# A nanobody against a Suppressor of fused domain protein

The target is a Suppressor of fused domain protein from an unclassified Hymenobacter bacterium. The sequence used may represent just one domain.

Target sequence: MAVSSDNKVIAKTLATAFGVKPTVAKYWDDAHEASIDLLKCANPVEVDAVSYGTIGLSDHPLLQDGQEFPVRIELVGAAYARFADFPNILSSAALYIQRTGWFCAPGAVLRNAVEAYAPDGPLKHLLFTAPMLWQDNLVTLSFETKKVAWLMAVPISEAEKAYKDQHGADALEDLFEEHQIDVLSLTRASVV

The site includes helical stretches carrying Tyr96, Arg99, Thr100 and Ala116, a strand carrying Leu110, and loops that contribute Asp30, Leu63 to Gln67, Gly101, Trp102, Arg111 and Asn112. The binder is a 117-residue nanobody, numbered sequentially along its chain, without an antibody numbering scheme.

Starting binder: QVQLQESGGGLVQPGGSLRLSCAASGSIISDNTVGWYRQAPGKQREPVAISFFDGNTNYAEPVKGRFTISRDNAQNKVYLQMNSLKPEDTAVYYCWLVRPPIASDSWGQGTQVTVSS

The predicted pose of the binder on its target:
């Protein structure tokens, strides 16, 4: 499948925001019926953190109450290189959204997205937030037929999900900032 | 190893009602997104009703207000109540389950619904 002009702009925006020469790989669902491209940026000399972004999730609309929502999304995330399954976690979340049309917006939680790849670890789910690691470099893009916004996938624990359910996503994000969590670690301690 | 078994299809007159049932095994429906798709002859399989893991639901526009998806978590079953049936609702209806993350769709074998005078 040829890469669209929109997806070329998305890839360039990601590469610019991540600041390191990218590579792109295709990730498939289990049936090999659907795929999503992930752009990856890693420092080859000091392999510490790797940034990932989806390319092509925004080819699919989000559905709110059965109606097409006018803004589409791409996902971003980051993890230390030792967490080799993080790109699988991110691509699986993207493929879930693509397949179901689930209305993924800031504050949404995708259950068990981390647990599926790291069942023995402390973090189980993905919380979707504004892309705070990249600040103003990942602004909403306007194309002829769509607008594309970015959401960061943040691994969270069961207790953090429960806290978010009780107190709201803003309250949980305040705790993350207060405790200065290591957002790149899939083995970080829960803040609650 | 999720298995889905539909029942409740049949022949019904326009304006009538049917309740489809889907029994699930090998996975707990309360943790998953579940739904119903349908496929009419010569058409692509299309979503009818989806009950997401987070409690939200989506209905296809042609069935909104007439069909209701529901769950019985204790019996691990999903239902589709179909009211005010129309000839254009004639299709094979499939139960569908997706475990987050999505890489693993599960489908039932389908049950025929025929709406004809």
């Amino acid at each position: 499948m040829a890469v669209s002009s929109d997806n070329k702009v998305i890839a360039k925006t990601l590469a610019t925001a991540f600041g390191v020469k990218p590579t792109v790989a295709k990730y498939w669902d289990d049936a090999h019926e659907a795929s999503i491209d992930l752009l990856k940026c890693a420092n080859p000399v000091e392999v510490d953190a790797v940034s990932y972004g989806t390319i092509g999730l925004s080819d699919h609309p989000l559905l709110q109450d059965g109606q097409e929502f006018p803004v589409r999304i791409e996902l971003v995330g980051a993890a230390y290189a030792r967490f080799a399954d993080f790109p699988n976690i991110l691509s699986s979340a993207a493929l879930y959204i693509q397949r179901t049309g689930w209305f993924c917006a800031p504050g949404a939680v995708l259950r068990n997205a981390v647990e599926a790849y790291a069942p023995d670890g402390p973090l189980k789910h993905l919380l979707f937030t504004a892309p705070m690691l990249w600040q103003d470099n990942l602004v909403t893009l306007s194309f002829e037929t769509k607008k594309v916004a970015w959401l960061m996938a943040v691994p969270i624990s069961e207790a953090e999900k429960a806290y978010k359910d009780q107190h709201g996503a803003d309250a949980l994000e305040d705790l993350f900032e207060e405790h200065q969590i290591d957002v790149l670690s899939l083995t970080r301690a829960s803040v609650v | 190893q999720v298995q889905l078994q539909e029942s409740g299809g049949g022949l019904v007159q326009p304006g009538g009602s049917l309740r489809l049932s889907c029994a699930a095994s090998g996975s707990i429906i309360s943790d998953n997104t579940v739904g119903w798709y349908r496929q009419a002859p010569g058409k692509q399989r299309e979503p009818v009703a989806i009950s997401f893991f987070d409690g939200n639901t989506n209905y296809a526009e042609p069935v909104k207000g007439r069909f209701t998806i529901s769950r019985d978590n204790a019996q691990n079953k999903v239902y589709l109540q179909m009211n005010s049936l129309k000839p254009e609702d004639t299709a094979v209806y499939y139960c569908w389950l997706v475990r987050p993350p999505i890489a693993s769709d599960s489908w039932g074998q389908g049950t025929q619904v025929t709406v004809s005078s």

All structures and effects described here come from a structural model, so they are plausible predictions that no measurement has checked. Each variant is made from the running best and compared with it.

## The surface around target Thr100 and Trp102

The first variant swaps binder Asp31 to Leu in CDR1 and Phe52 to Asp in CDR2, and is predicted to impair binding severely. In the starting design, Asp31 forms a salt bridge with target Arg111, while Phe52 rests against target Thr100 and Trp102. The variant cannot be placed reliably, so its contacts are unknown. Putting a charge against a largely nonpolar surface is plausibly costly, but the swaps cannot be judged separately.

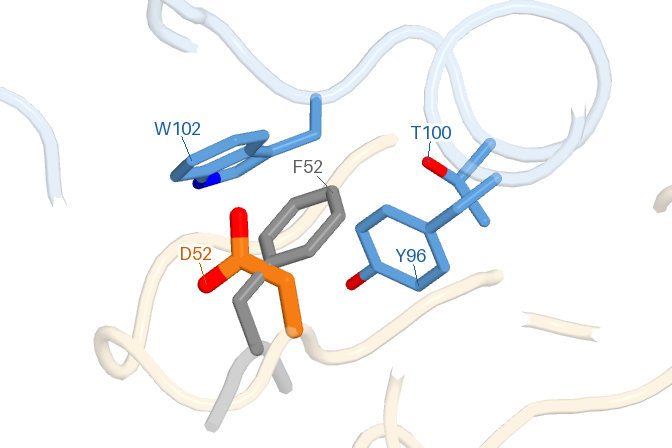
Binder Phe52 to Asp near target Tyr96, Thr100 and Trp102, with the old side chain gray, the new one orange and target residues blue. In every panel, a dashed line is a polar contact in that particular model; the text counts only contacts that most of the models share.

Binder Phe52 to Tyr, made alone, is predicted to improve binding. The ring keeps its contacts with target Thr100 and Trp102, and the residue now also meets Gly101 and hydrogen-bonds to the Thr100 backbone. The added hydroxyl probably supplies a polar anchor without sacrificing aromatic packing. This variant becomes the running best.

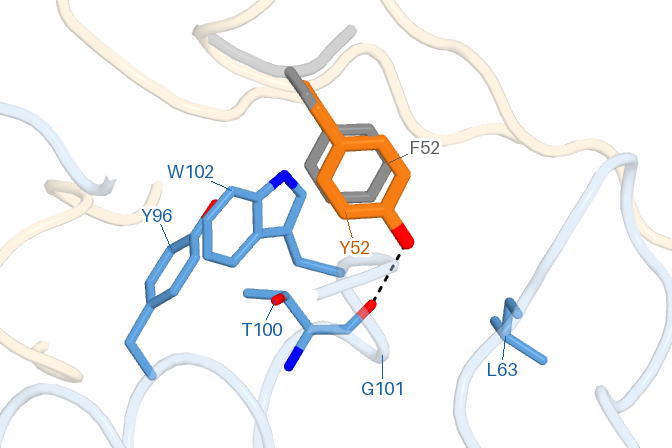
Binder Phe52 to Tyr beside target Thr100, Gly101 and Trp102.

## The rim of the site

With binder Ser104 to Lys in CDR3, predicted binding is essentially unchanged. Serine only grazes target Asp30, and lysine does the same despite its complementary charge. Binder Ala103 gains contact with target Arg99, to no evident benefit, and the swap is not kept.

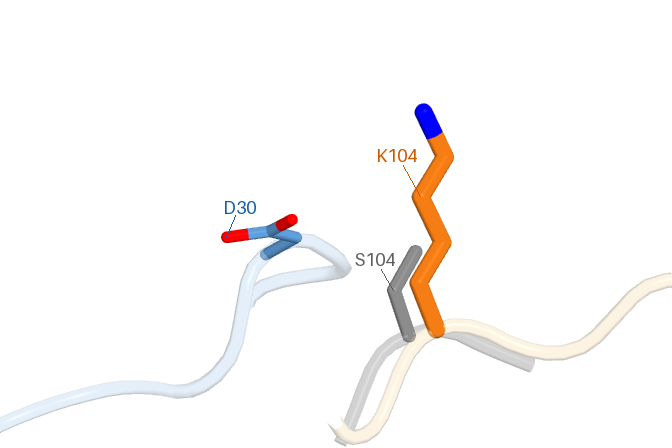
Binder Ser104 to Lys near target Asp30.

Changing binder Ser30 to Lys in CDR1 likewise leaves predicted binding about level. The serine brushes target Arg111, whereas the lysine finds no lasting partner, suggesting that this position contributes little. Ser30 stays.

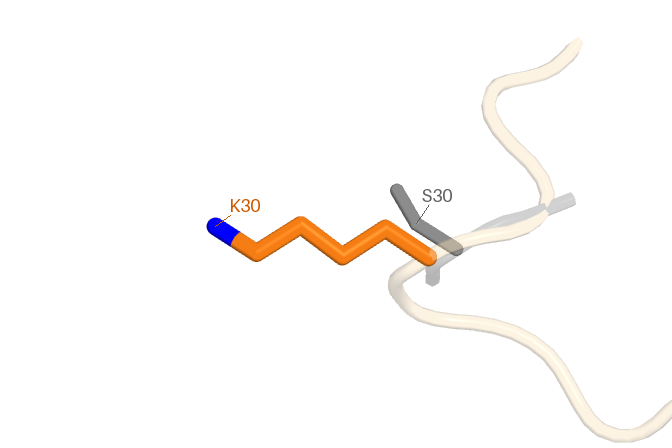
Binder Ser30 to Lys, with no target residue close enough to be drawn.

Together, binder Asn58 to Asp in CDR2 and Ala103 to Trp in CDR3 are predicted to impair binding. Asn58 hydrogen-bonds to the backbone of target Asp65 and Gly66. Aspartate, which lacks the amide's hydrogen-bond donor, retains the Gly66 bond but not the Asp65 one. Meanwhile, Ala103 sits against target Leu95, but tryptophan leaves that spot and only skims target Asp30. Either loss could matter, and both swaps are dropped.

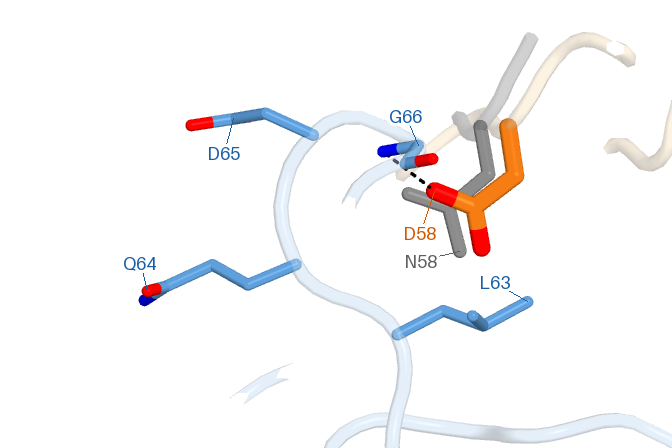
Binder Asn58 to Asp beside the target loop from Leu63 to Gly66.

## CDR3 along the target helices

Pairing binder Asp31 to Glu with Pro101 to Ala in CDR3 is predicted to improve binding greatly. The salt bridge from position 31 to target Arg111 fades to a marginal touch. Pro101 lies against target Asn112, Ala113 and Ala116, of which alanine keeps only Asn112. Elsewhere, binder Ile102 gains contact with target Tyr117, and binder Asn58 leaves target Leu63.

These contacts do not readily explain the gain. Removing the rigid proline may let CDR3 settle differently, though neither swap is tested alone. Both enter the running best.

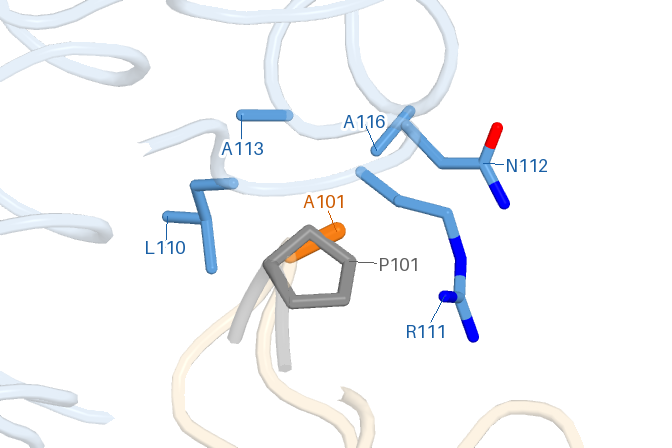
Binder Pro101 to Ala near target Asn112, Ala113 and Ala116.

Binder Val98 to Ile and Ile102 to Thr, both in CDR3, are jointly predicted to improve binding. Valine touches only target Tyr96, while the longer isoleucine also reaches Arg99 and Thr100. Thr102 trades close contact with target Tyr117 for a light touch on Ser92, Ala116 and Tyr117, and binder Ser104 loses some packing against target Asp30. Fuller nonpolar coverage of the helix is a reasonable explanation, although the credit belongs to the pair. Both swaps are carried forward.

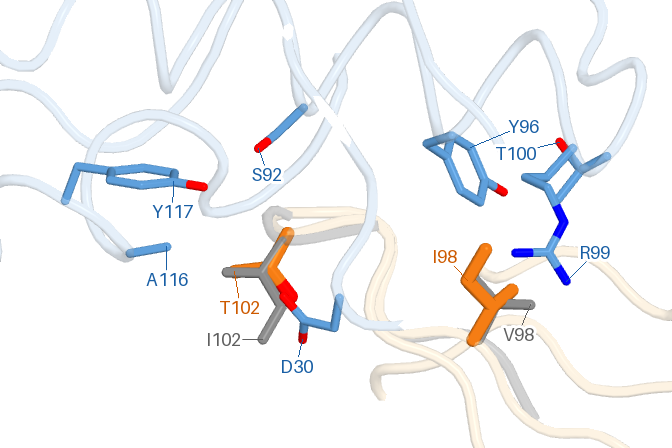
Binder Val98 to Ile and Ile102 to Thr, with target residues including Tyr96, Arg99, Thr100 and Tyr117.

## From target Asp30 to Arg111

Predicted binding hardly moves with binder Ser30 to Glu and Ser104 to Arg. Glu30, like serine, remains at the fringe of target Arg111. Ser104, which in the running best hydrogen-bonds to target Asp30, gives way to an arginine that lies against that residue and forms a salt bridge. At an exposed edge, such an ion pair may do little more than repay the cost of displacing water. Neither swap is kept.

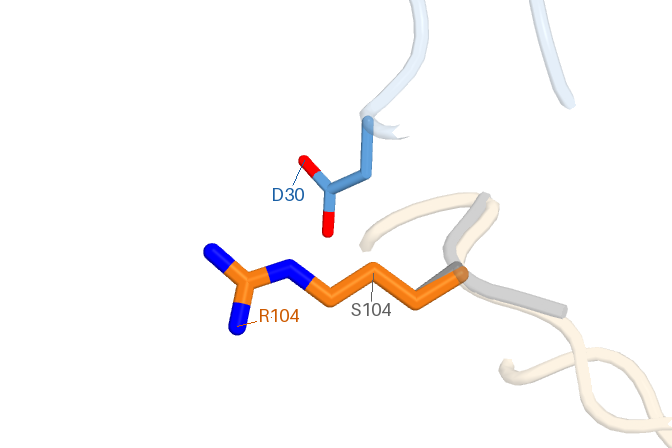
Binder Ser104 to Arg beside target Asp30.

A variant with binder Tyr52 to His and Phe53 to Trp in CDR2 is predicted to impair binding. Histidine still meets target Thr100 and Trp102, but loses Gly101 and the backbone hydrogen bond. Phe53 nestles among target Tyr96, Trp102, Leu110 and Arg111, with a backbone hydrogen bond to Arg111. Tryptophan hydrogen-bonds to Tyr96 instead and gives up Leu110. Both new rings are aromatic, so shape and reach apparently matter too. The running best stands.

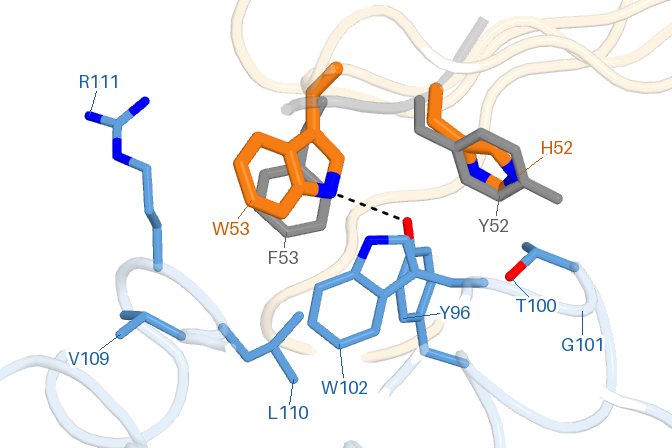
Binder Phe53 to Trp and Tyr52 to His among target Tyr96, Thr100, Trp102, Leu110 and Arg111.

## Around target Tyr96

Binder Thr33 to Ser in CDR1, combined with Ala101 to Tyr, is predicted to impair binding sharply. Serine preserves threonine's hydrogen bond and contact with target Tyr96. Tyrosine extends from target Asn112 to Ala113 and Ala116, and binder Ile50 and Asn58 gain contacts with target Thr100 and Leu63, respectively. No lost contact accounts for the result. Since proline covered the same surface in a poorer design, position 101 may suit a small residue, but the missing methyl at 33 could also contribute. The pair is discarded.

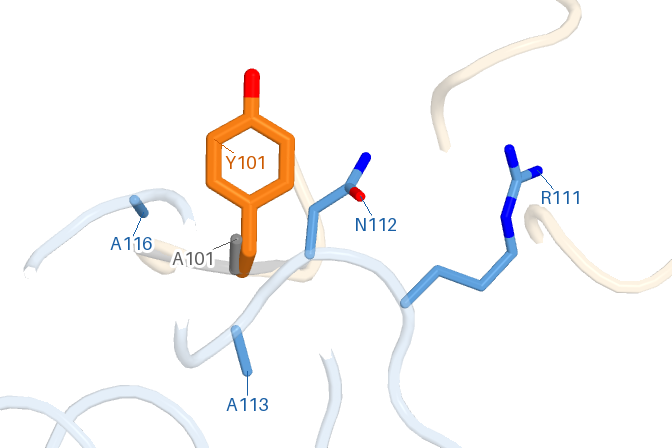
Binder Ala101 to Tyr near target Asn112, Ala113 and Ala116.

A large drop in predicted binding follows binder Thr33 to Ile and Tyr52 to Phe. Isoleucine spreads across target Tyr96, Thr100 and Trp102, but has no hydroxyl and bonds to Tyr96 through backbone only. Phe52 keeps the ring contacts while losing the hydrogen bond to Thr100, consistent with the earlier advantage of tyrosine.

Binder Phe53 also loses its hold on target Arg111, and binder Asn58 its bond to target Gly66. New links from binder Glu31 to target Arg111 and Asn112, including a salt bridge, evidently do not compensate. Thr33 and Tyr52 remain.

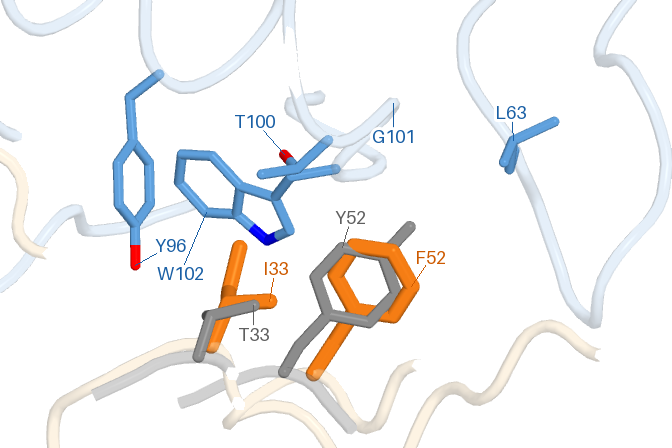
Binder Tyr52 to Phe and Thr33 to Ile beside target Tyr96, Thr100, Gly101 and Trp102.

Swapping binder Tyr52 to Val and Asp105 to Trp in CDR3 is predicted to impair binding heavily. The variant removes both the ring covering target Thr100, Gly101 and Trp102 and the acid paired with target Arg99. No dependable binding geometry emerges, so the damage cannot be apportioned, and neither swap is retained.

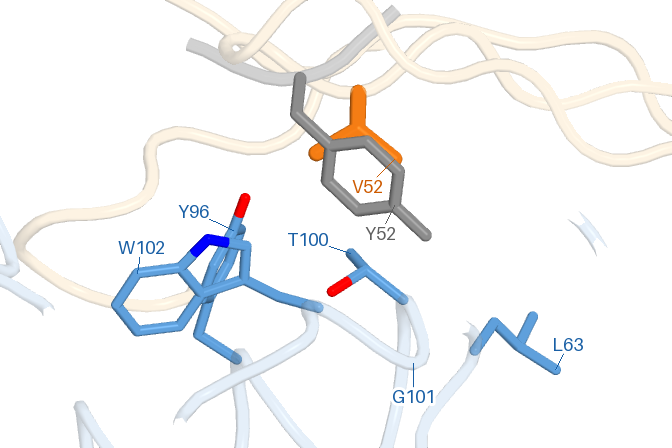
Binder Tyr52 to Val near target Thr100, Gly101 and Trp102.

Binder Phe53 to Asp with Ile98 to Asn is also predicted to impair binding greatly. Asp53 keeps the backbone hydrogen bond to target Arg111 and adds a salt bridge, but abandons Tyr96, Trp102 and Leu110. Asn98 scarcely reaches the target helix that isoleucine covers. Binder Tyr52 loses target Gly101, and binder Ser104 its bond to target Asp30. An ion pair seems a poor substitute for this much nonpolar contact, and the variant is set aside.

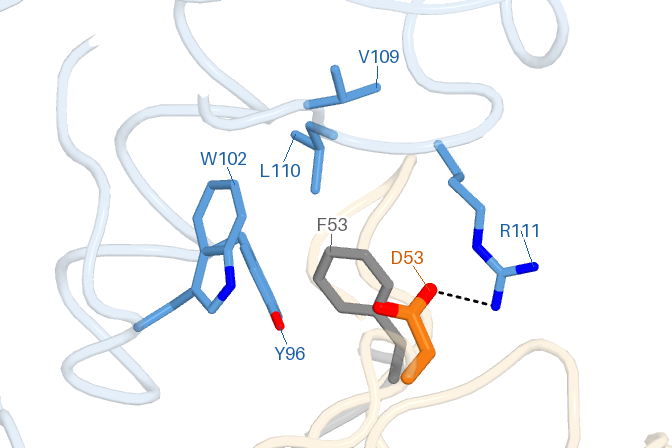
Binder Phe53 to Asp among target Tyr96, Trp102, Leu110 and Arg111.

## The loops bordering the site

Binder Ser104 to His makes no appreciable difference to predicted binding. Histidine keeps the hydrogen bond to target Asp30 and lays its ring against that residue, while binder Asn58 regains target Leu63. As with lysine and arginine, a larger polar side chain here seems tolerated but unrewarded. Serine stays.

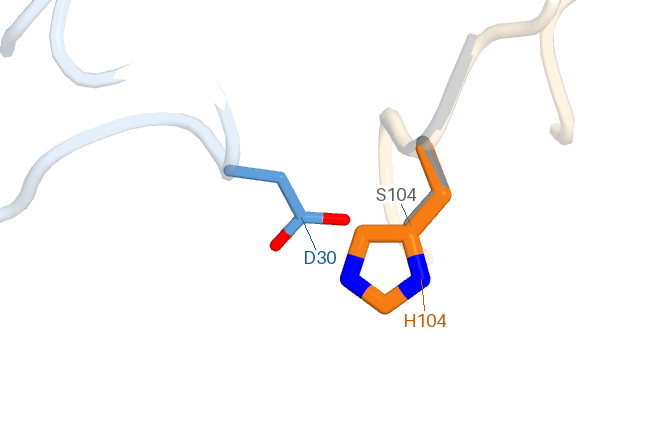
Binder Ser104 to His beside target Asp30.

The combination of binder Tyr52 to Trp and Asn58 to Gln is predicted to impair binding. Tryptophan retains target Thr100 and Trp102, but neither Gly101 nor the backbone hydrogen bond. Glutamine touches target Leu63 and Gly66, yet loses asparagine's bond to the Gly66 backbone. Binder Thr33 also loses packing against target Tyr96. The larger side chains may simply place their polar groups out of register, and neither is adopted.

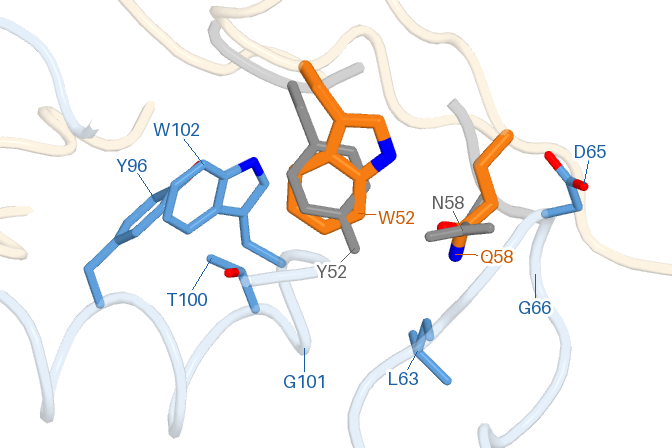
Binder Tyr52 to Trp and Asn58 to Gln, with target Leu63, Gly66, Thr100 and Trp102.

Predicted binding falls steeply with binder Glu31 to Asp and Ser104 to Pro. Asp31 restores the salt bridge to target Arg111, while proline touches target Asp30 without serine's hydrogen bond. The contacts of CDR3 shift as well. Binder Ala103 leaves target Leu95 and Tyr96, binder Ala101 exchanges target Asn112 for Ser92 and Ala113, and binder Pro100 meets target Leu110. Proline may force a less suitable loop shape, though a cost from Asp31 cannot be excluded. The running best is unchanged.

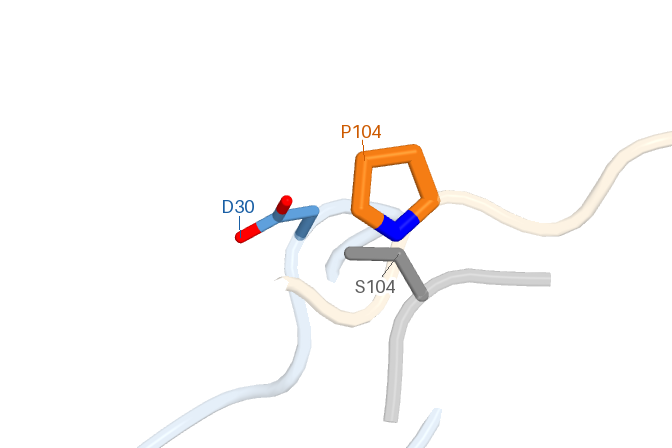
Binder Ser104 to Pro beside target Asp30.

Binder Ser30 to Phe and Asp105 to Glu leave predicted binding much as it is. Phe30 makes a backbone hydrogen bond with target Arg111, which serine only brushes. Glu105 preserves the salt bridge to target Arg99 and lies against that residue, but also approaches the like charge of target Asp29. Gains and costs may cancel, and the swaps are not kept.

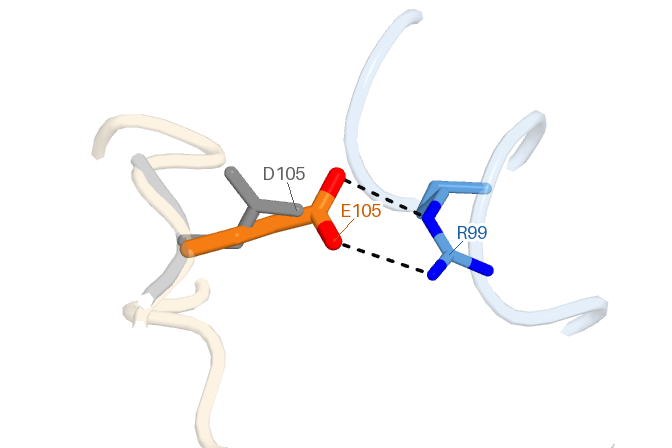
Binder Asp105 to Glu beside target Arg99.

## The interface as a whole

The best design overall carries Asp31 to Glu, Phe52 to Tyr, Val98 to Ile, Pro101 to Ala and Ile102 to Thr. It is predicted to bind much better than the starting nanobody, and its interface is modelled with confidence.

Final binder: QVQLQESGGGLVQPGGSLRLSCAASGSIISENTVGWYRQAPGKQREPVAISYFDGNTNYAEPVKGRFTISRDNAQNKVYLQMNSLKPEDTAVYYCWLIRPATASDSWGQGTQVTVSS

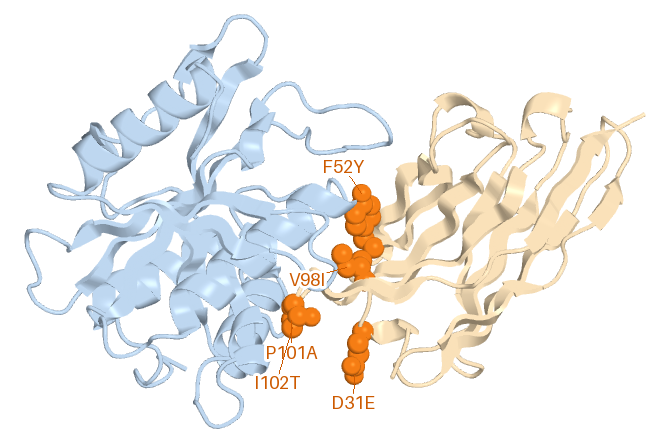
The whole final complex, with the target pale blue, the binder pale orange and the side chains that differ from the start as orange spheres.

The predictions favor a binder that covers target Tyr96, Thr100, Trp102 and Leu110 with well-fitted aromatic and aliphatic side chains. The clearest preference is tyrosine at binder position 52, which combines ring contact with a hydrogen bond to the target backbone. Evidence from paired swaps also favors phenylalanine at 53, isoleucine at 98, threonine at 33 and small residues at 101 and 103.

Around this core, the model retains binder Asn58 against the target Gly66 backbone and an acid at binder 105 opposite target Arg99. Binder Asp54, Lys64, Trp96 and Pro100 also contact the target, but are never varied. Binder positions 30 and 104 accept several side chains without predicted gain.

The predictions argue against charged or small replacements for the CDR2 rings, extra bulk at binder 101 or 103, and proline at 104, although each is tested only alongside another swap. They also give little reason to pursue salt bridges to target Asp30 or Arg111, especially at the expense of the nonpolar core.